# Tuning a nanobody against a DUF7668 domain-containing protein

The target was a DUF7668 domain-containing protein, possibly just one domain of it, and the binder was a 114-residue nanobody.

Target sequence: MIEDVVRQIVLLLVHGEFEKLENMKMLGPSTREEYALALQNYLRGREVLCEPPPEAFSQLEVDKTRDAKRWRVDFDLWTDRGRSDLTAQIYVEEVSPGVGHGVLYDLRVL

Starting nanobody: QVQLVESGGGLVQAGGSLRLSCAASGSISTSDFAGWYRQAPGKQRELVAAILGSGSIIYADSVKGRFTLSRDNAKNTVYLQMNSLKPEDTAVYYCNVGLVDDYWGQGTQVTVSS

Modelled complex:
Amino acid sequence: MIEDVVRQIVLLLVHGEFEKLENMKMLGPSTREEYALALQNYLRGREVLCEPPPEAFSQLEVDKTRDAKRWRVDFDLWTDRGRSDLTAQIYVEEVSPGVGHGVLYDLRVL
Amino acid sequence: QVQLVESGGGLVQAGGSLRLSCAASGSISTSDFAGWYRQAPGKQRELVAAILGSGSIIYADSVKGRFTLSRDNAKNTVYLQMNSLKPEDTAVYYCNVGLVDDYWGQGTQVTVSS
């Protein structure tokens, strides 16, 4: 559940599929242009986002939110230079038994 | 490579029903995304409904409660059951399978007459 949701968001993000993220209701409070700009500012044309190794998705650090309604996942993105300090902050909620939905909340250097 | 064959479109009266099918040449049960988009003349293509690899199902607000997406893994087929059709649902409907390396059907016309 959580692993699959995080992988979907991260892969769409890595491949610049912001319209698909928006259509799938996976973007948080910022516009798709703001998320794209945040990536551009970090990458500075010097690095390229890359798909993470599969084990990055199997080793998630998952925290329950204070209201216990969602999970929070901080996922470090990967570039052609390896694991980066640019972190995707993702919330996941269970929308029916065993079925999750995720939202990219923020992109931050942590 | 995955080939997608759409069927089930056509002309229907307002209030009627249609069932669209998207049969894939390969397995869609392991796909991260399978769903339907539509595009009316002069409008941007919009997502109608999708099932994600997580099992989550998403509907556009305009079709929620009227349309039902389902998947038959044995037949490698995604279905869109469209009930209570309105003239505003008139569009070419496209099947889309895959997340980033995705495939598109050729489109099937749905026309809802008043």
């Amino acid at each position: 559940m959580i692993e699959d949701v995080v992988r979907q968001i991260v892969l769409l993000l890595v491949h610049g599929e912001f319209e698909k993220l928006e259509n799938m209701k996976m973007l948080g409070p910022s516009t798709r242009e703001e998320y794209a700009l945040a990536l551009q500012n970090y990458l500075r044309g010097r690095e390229v986002l890359c798909e993470p190794p599969p084990e990055a998705f199997s080793q998630l650090e998952v925290d329950k939110t204070r209201d216990a309604k969602r999970w929070r996942v901080d996922f470090d993105l990967w570039t052609d230079r390896g694991r980066s300090d640019l972190t995707a902050q993702i919330y996941v909620e269970e929308v029916s038994p065993g079925v999750g939905h995720g939202v990219l909340y923020d992109l931050r250097v942590l | 490579q995955v080939q997608l064959v759409e069927s089930g479109g056509g002309l229907v009266q307002a209030g009627g029903s249609l069932r669209l099918s998207c049969a894939a040449s390969g397995s869609i049960s392991t796909s991260d995304f399978a769903g339907w988009y539509r595009q009316a003349p002069g409008k941007q293509r919009e997502l109608v409904a999708a099932i994600l690899g997580s099992g989550s199902i998403i509907y556009a607000d305009s079709v929620k409660g009227r349309f039902t997406l389902s998947r038959d893994n044995a037949k490698n087929t995604v279905y869109l059951q469209m009930n209570s059709l309105k003239p505003e649902d008139t569009a070419v409907y496209y099947c889309n399978v895959g997340l980033v390396d995705d495939y598109w059907g050729q489109g099937t016309q749905v026309t809802v007459s008043s």

Numbering is sequential along each chain and follows no antibody scheme. The site on the target combined hydrophobic helix residues (Leu11, Leu12, Met24) with polar neighbours (Gln8, His15, Lys20) and adjoining loops. All structures and outcomes here were computed by structure prediction, and binding was never measured.

Each trial mutated the best nanobody so far, called the reference, and was compared with it.

## Trial 1: p.Val100Ile

Binder Val100, in CDR3, rested against target His15. The mutation left the score essentially level, and the reference stayed. Ile100 also reached target Leu11 and Leu12, but the added hydrophobic contact brought no evident benefit.

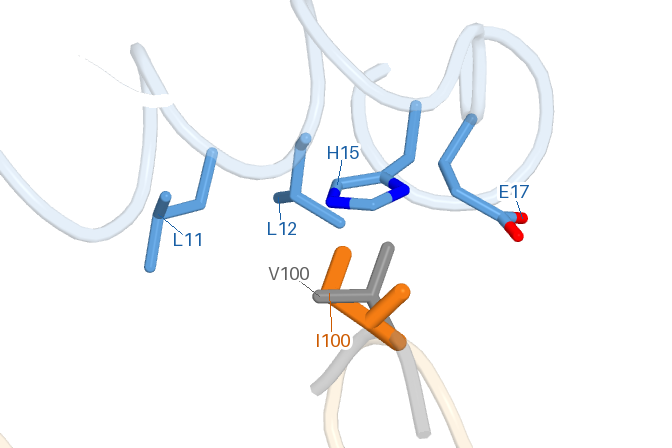
Close-up of p.Val100Ile, with the old side chain gray, the new one orange, and target Leu11, Leu12, His15 and Glu17 blue. These views use one predicted model apiece and draw its polar contacts as dashes; the description keeps to bonds found in a majority of the models.

## Trial 2: p.Ile28Val

Binder Ile28, in CDR1, had no consistent contact with the target. The mutation was predicted to stabilize the complex greatly, and the variant became the reference.

Val28 made no lasting contact either. Elsewhere, binder Leu47 and Ala50 gained packing against target Met24, and binder Leu52 against target Gln8, while binder Asn96 lost its hydrogen bond to target Lys20. The smaller side chain may have acted indirectly, letting the nanobody sit more snugly.

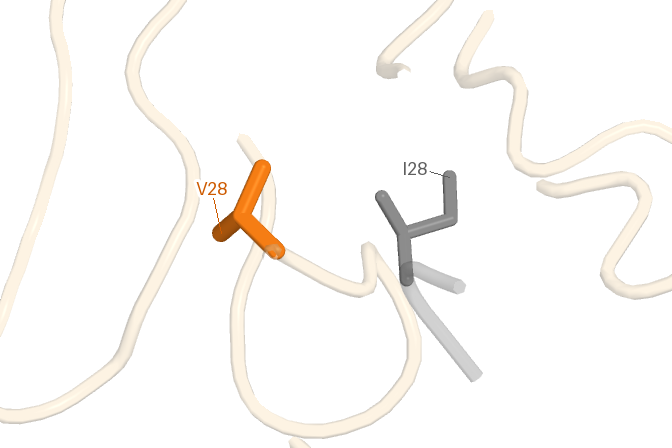
The p.Ile28Val site, with the old binder laid onto the new pose and no target residue near enough to draw.

## Trial 3: p.Leu99Ile

Binder Leu99, in CDR3, lay against target Gln8 and Leu12, and its backbone hydrogen-bonded to target Lys20. The variant was far inferior by the score and was dropped.

Ile99 touched target Leu11, Leu12 and His15 but lacked that bond. The backbones of binder Gly53 and Ser54 also lost hydrogen bonds to target Gln8. Isoleucine branches closer to the backbone than leucine, which may have displaced the loop.

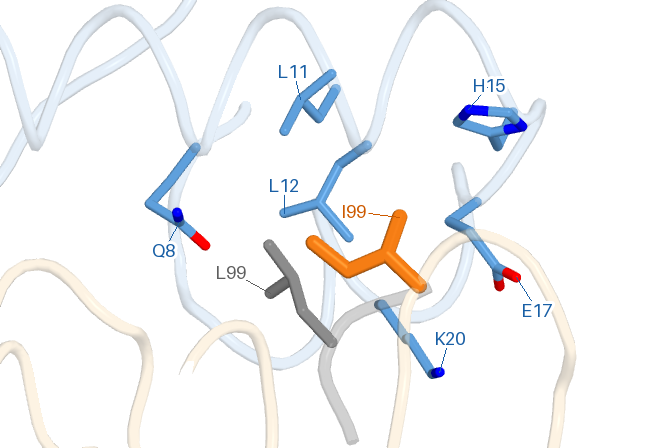
The p.Leu99Ile mutation among target Gln8, Leu11, Leu12, His15, Glu17 and Lys20.

## Trial 4: p.Phe33Met

Binder Phe33, in CDR1, contacted target Lys20 and Met24. Predicted stability hardly changed, so the reference was retained. Met33 kept only the Met24 contact, and other contacts shifted modestly, suggesting that the aromatic ring was dispensable.

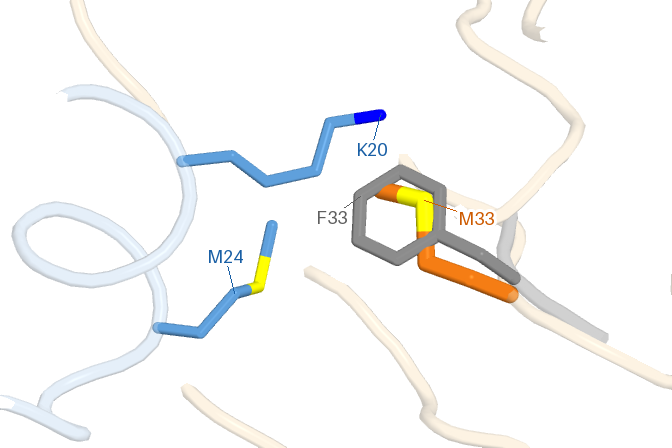
The p.Phe33Met mutation beside target Lys20 and Met24.

## Trial 5: p.Ser54Gly + p.Ser56Ala

In the binder's CDR2, Ser54 hydrogen-bonded to target Gln8 through both backbone and side chain, and Ser56 bonded to target His101. The pair proved superior by the score and joined p.Ile28Val in the reference.

Gly54 only grazed target Gln8 and Val99, and Ala56 brushed target Val99 and Gly100. These contacts did not explain the gain, although exposed hydrogen bonds often contribute little because water competes for them. Neither mutation was tested alone.

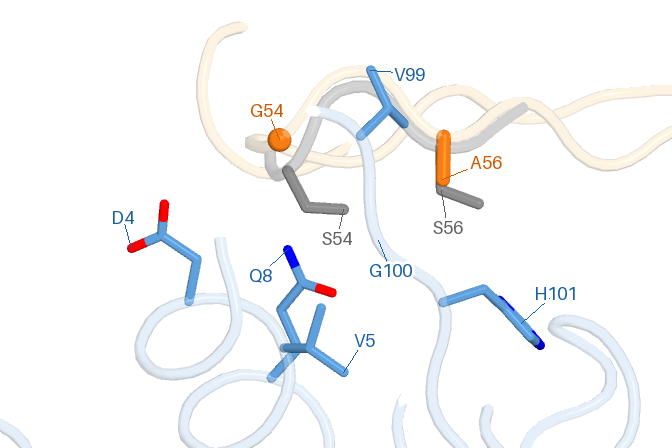
The p.Ser54Gly + p.Ser56Ala pair with target Asp4, Val5, Gln8, Val99, Gly100 and His101.

## Trial 6: p.Gly53Asp + p.Gly55Thr

Binder Gly53 and Gly55, both in CDR2, lightly touched target Gln8 and Val99, respectively. Together the mutations were predicted to destabilize the complex severely and were discarded.

Asp53 made a backbone hydrogen bond to target Gln8 but sat near target Asp4, while Thr55 made only glancing contacts. Binder Gly54 and Ala56 gained backbone bonds to target Gly100, and binder Leu47 left target Met24. Charge repulsion or lost glycine flexibility could have outweighed the new bonds.

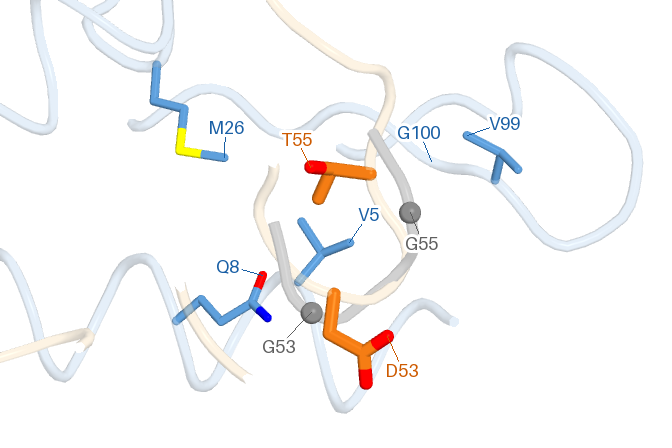
The p.Gly53Asp + p.Gly55Thr pair near target Val5, Gln8, Met26, Val99 and Gly100, with the old binder laid onto the new pose.

## Trial 7: p.Leu99Ser

In the reference, binder Leu99 still met target Gln8 and Leu12 and bonded through its backbone to target Lys20. Serine was much inferior by the score and was not kept. No reliable binding pose emerged, perhaps because a small polar side chain could not replace leucine's hydrophobic packing.

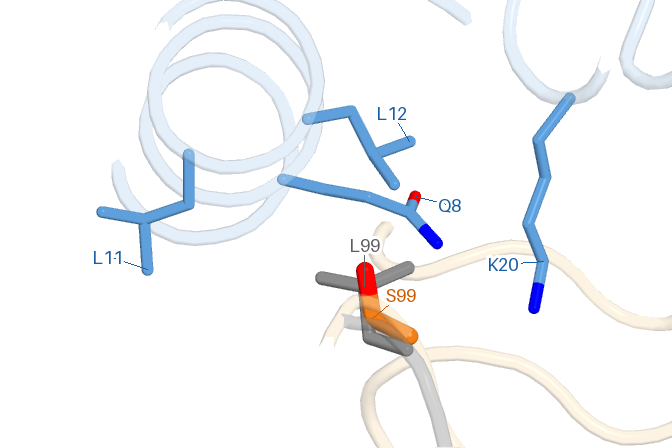
The p.Leu99Ser mutation with target Gln8, Leu11, Leu12 and Lys20.

## Trial 8: p.Gly98Asp

The backbone of binder Gly98, in CDR3, hydrogen-bonded to target Lys20. Strong destabilization was predicted, and the reference stood.

Asp98 found no steady partner, despite the prospect of a salt bridge with that lysine. Binder Phe33, Leu52 and Ile58 lost their respective contacts with target Lys20, Gln8 and Lys25. The loop probably relied on glycine's small size or backbone freedom.

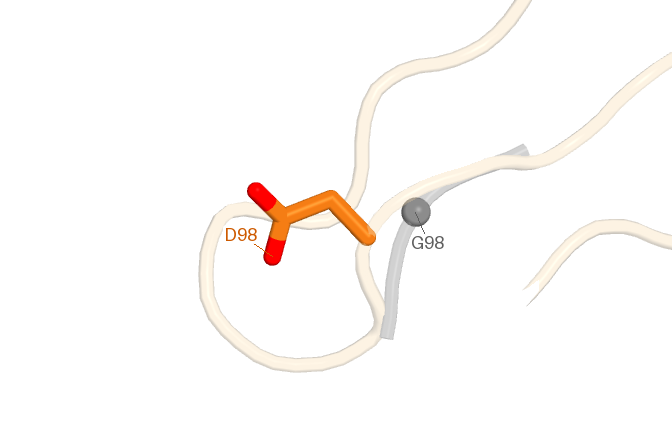
The p.Gly98Asp site, with no target residue close enough to show.

## Trial 9: p.Phe33Leu

The ring of binder Phe33 leaned on target Lys20 and Met24. Leucine was about equal by the score and was not adopted. It preserved both contacts, although binder Val100 lost touch with target Leu12. As with methionine, another sizeable hydrophobic residue seemed sufficient.

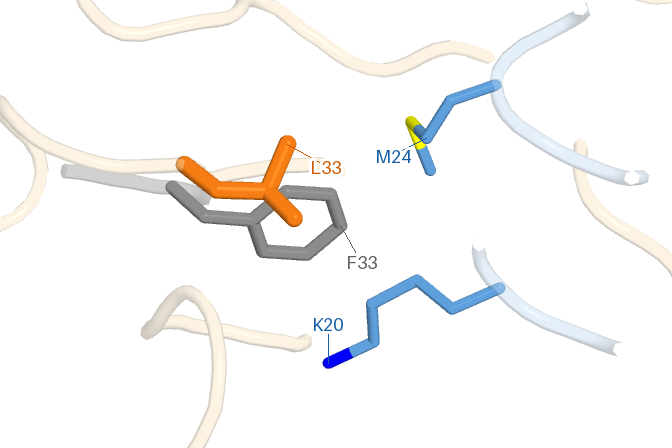
The p.Phe33Leu mutation next to target Lys20 and Met24.

## Trial 10: p.Leu99Arg

Binder Leu99 linked CDR3 to target Gln8, Leu12 and Lys20. Arginine was predicted to destabilize the complex greatly, so leucine remained. The variant could not be placed on the target with confidence. A long, charged side chain plausibly suited the hydrophobic surface around target Leu12 poorly.

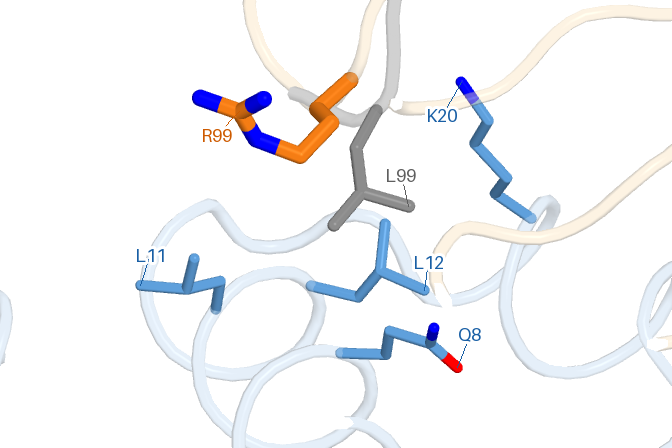
The p.Leu99Arg variant laid onto the earlier design's pose, with target Gln8, Leu11, Leu12 and Lys20.

## Trial 11: p.Phe33Glu

Binder Phe33 packed against both the charged Lys20 and the nonpolar Met24 of the target. By the score, glutamate was inferior, and it was set aside.

Glu33 touched Met24 but formed no salt bridge with Lys20. Binder Leu47 lost its Met24 contact, while the backbone of binder Tyr59 gained a hydrogen bond to target Lys25. Since methionine had lost the Lys20 contact without penalty, the likelier cost was placing a charge against Met24.

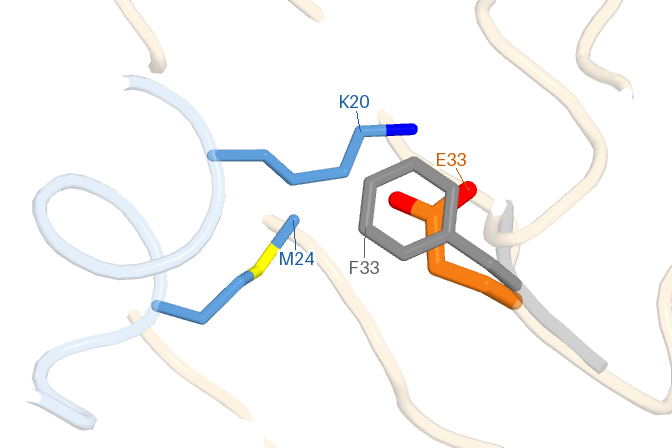
The p.Phe33Glu mutation alongside target Lys20 and Met24.

## Trial 12: p.Gly55Leu + p.Tyr59Gly

In the binder's CDR2, Gly55 skimmed target Val99, and Tyr59 skimmed target Lys25. The combination was far inferior by the score and was rejected.

The pose shifted, with Leu55 against target His101 and Gly59 lacking a steady contact. Binder Leu47, Ala50 and Ile58 all left target Met24, though binder Ile57 reached it. Disruption of that hydrophobic cluster was a plausible cause, and either mutation could have been responsible.

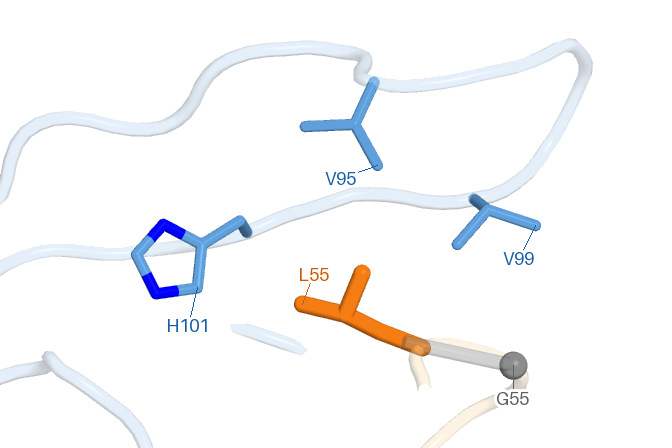
The p.Gly55Leu mutation near target Val95, Val99 and His101, with the old binder laid onto the new pose.

## Trial 13: p.Val100Ala

In the reference, binder Val100 covered target Leu11, Leu12 and His15. Alanine was predicted to destabilize the complex and was not carried forward.

Ala100 reached only His15. Binder Asn96 regained its bond to target Lys20, but binder Asp102 approached the likewise negative target Glu17. Given that isoleucine was tolerated, this patch appeared to need more hydrophobic bulk than alanine offered.

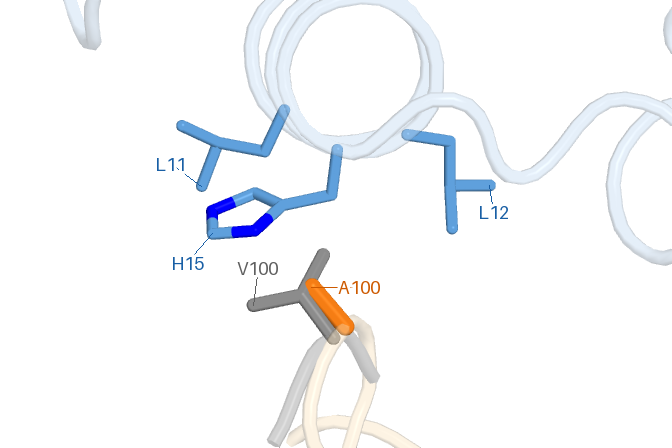
The p.Val100Ala mutation with target Leu11, Leu12 and His15.

## Trial 14: p.Leu99Ile

This mutation recurred, now on the reference carrying Gly54 and Ala56, where binder Leu99 contacted target Gln8, Leu12 and Lys20. It was again far inferior by the score and was dropped.

Ile99 packed against target Leu11 and Leu12 without the backbone bond to Lys20, and binder Val100 lost both of those leucines. The repeat suggested that shape mattered here as well as hydrophobicity.

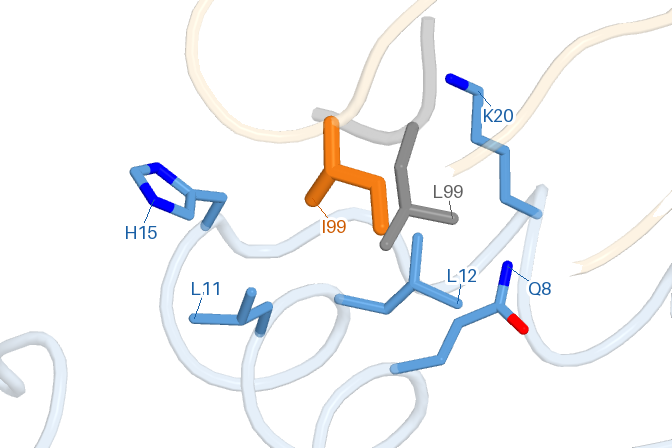
The p.Leu99Ile mutation amid target Gln8, Leu11, Leu12, His15 and Lys20.

## Trial 15: p.Leu52Ile + p.Leu99Ser

Binder Leu52, in CDR2, nestled against target Gln8, Met24 and Met26, while binder Leu99 engaged target Gln8, Leu12 and Lys20. The pair was predicted to destabilize the complex sharply, leaving the reference in place.

No trustworthy pose was obtained. Because p.Leu99Ser alone had done the same, the effect of p.Leu52Ile could not be judged.

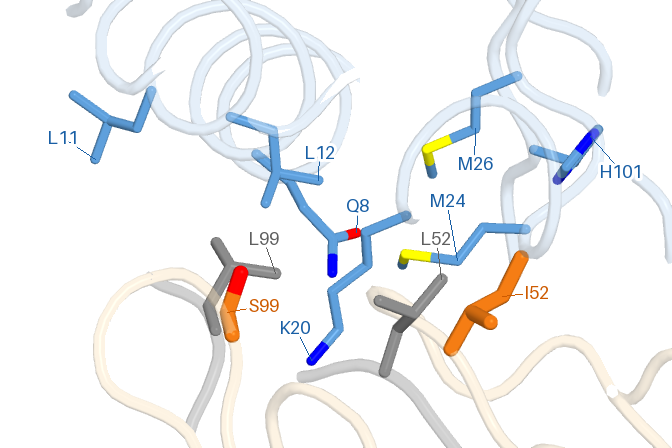
The p.Leu52Ile + p.Leu99Ser pair with target Gln8, Leu11, Leu12, Lys20, Met24, Met26 and His101.

## Trial 16: p.Gly53Gln + p.Asn96Ile

Binder Gly53 lay just within reach of target Gln8, as did binder Asn96, in CDR3, of target Lys20. The variant came out inferior by the score and was not retained.

Gln53 packed against target Asp4 and formed a backbone bond to Gln8, while Ile96 had no stable partner. Binder Gly98 lost its bond to Lys20, and binder Leu52 and Val100 lost target Met26 and Leu12, respectively. These losses may have explained the decline but could not be assigned to one mutation.

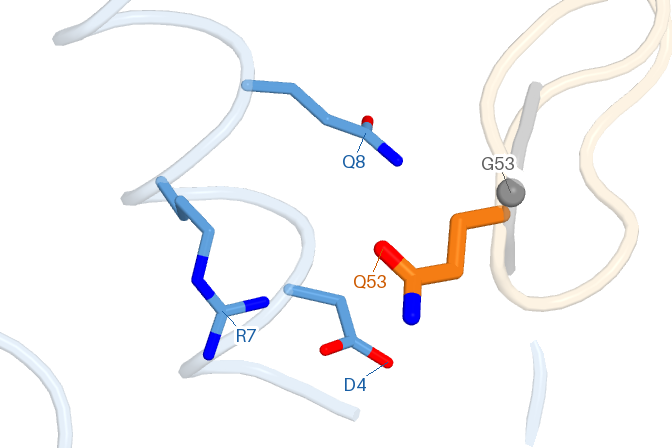
The p.Gly53Gln mutation beside target Asp4, Arg7 and Gln8.

## The final design

The best design carried p.Ile28Val + p.Ser54Gly + p.Ser56Ala. It was far superior to the starting nanobody by the score, and its interface was predicted with moderate confidence.

Final nanobody: QVQLVESGGGLVQAGGSLRLSCAASGSVSTSDFAGWYRQAPGKQRELVAAILGGGAIIYADSVKGRFTLSRDNAKNTVYLQMNSLKPEDTAVYYCNVGLVDDYWGQGTQVTVSS

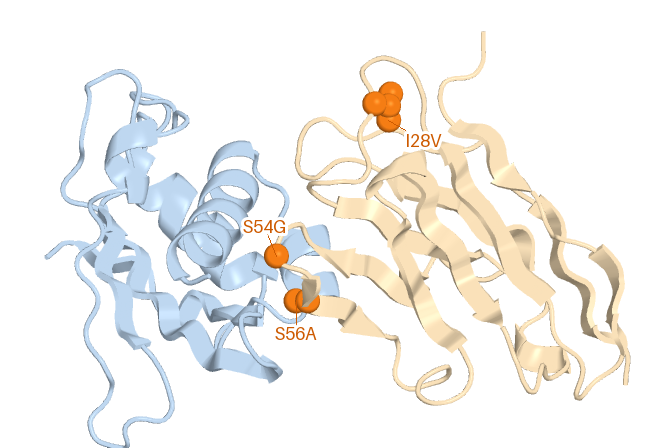
The whole final complex, with the target pale blue, the binder pale orange, and side chains that differ from the start as orange spheres.

## What this target wants from a binder

The predictions favored two hydrophobic contact areas. In one, binder Leu99 and Val100 covered target Gln8, Leu11, Leu12 and His15. Position 99 favored leucine strongly over isoleucine, serine and arginine, while position 100 accepted valine or isoleucine better than alanine. In the other, binder Phe33, Leu47, Ala50, Leu52 and Ile58 surrounded target Met24, with phenylalanine, leucine and methionine about equivalent at position 33. Target Lys20 was held by the backbones of binder Gly98 and Leu99 and by a salt bridge from binder Asp102.

Outside these main contacts, the predictions favored binder Val28 and the small Gly54 and Ala56 as a pair. They argued against glutamate at binder position 33 and aspartate at 98, despite the nearby lysine. They also supported keeping binder Gly53 and Gly55, though more tentatively, since those were only ever changed alongside another residue.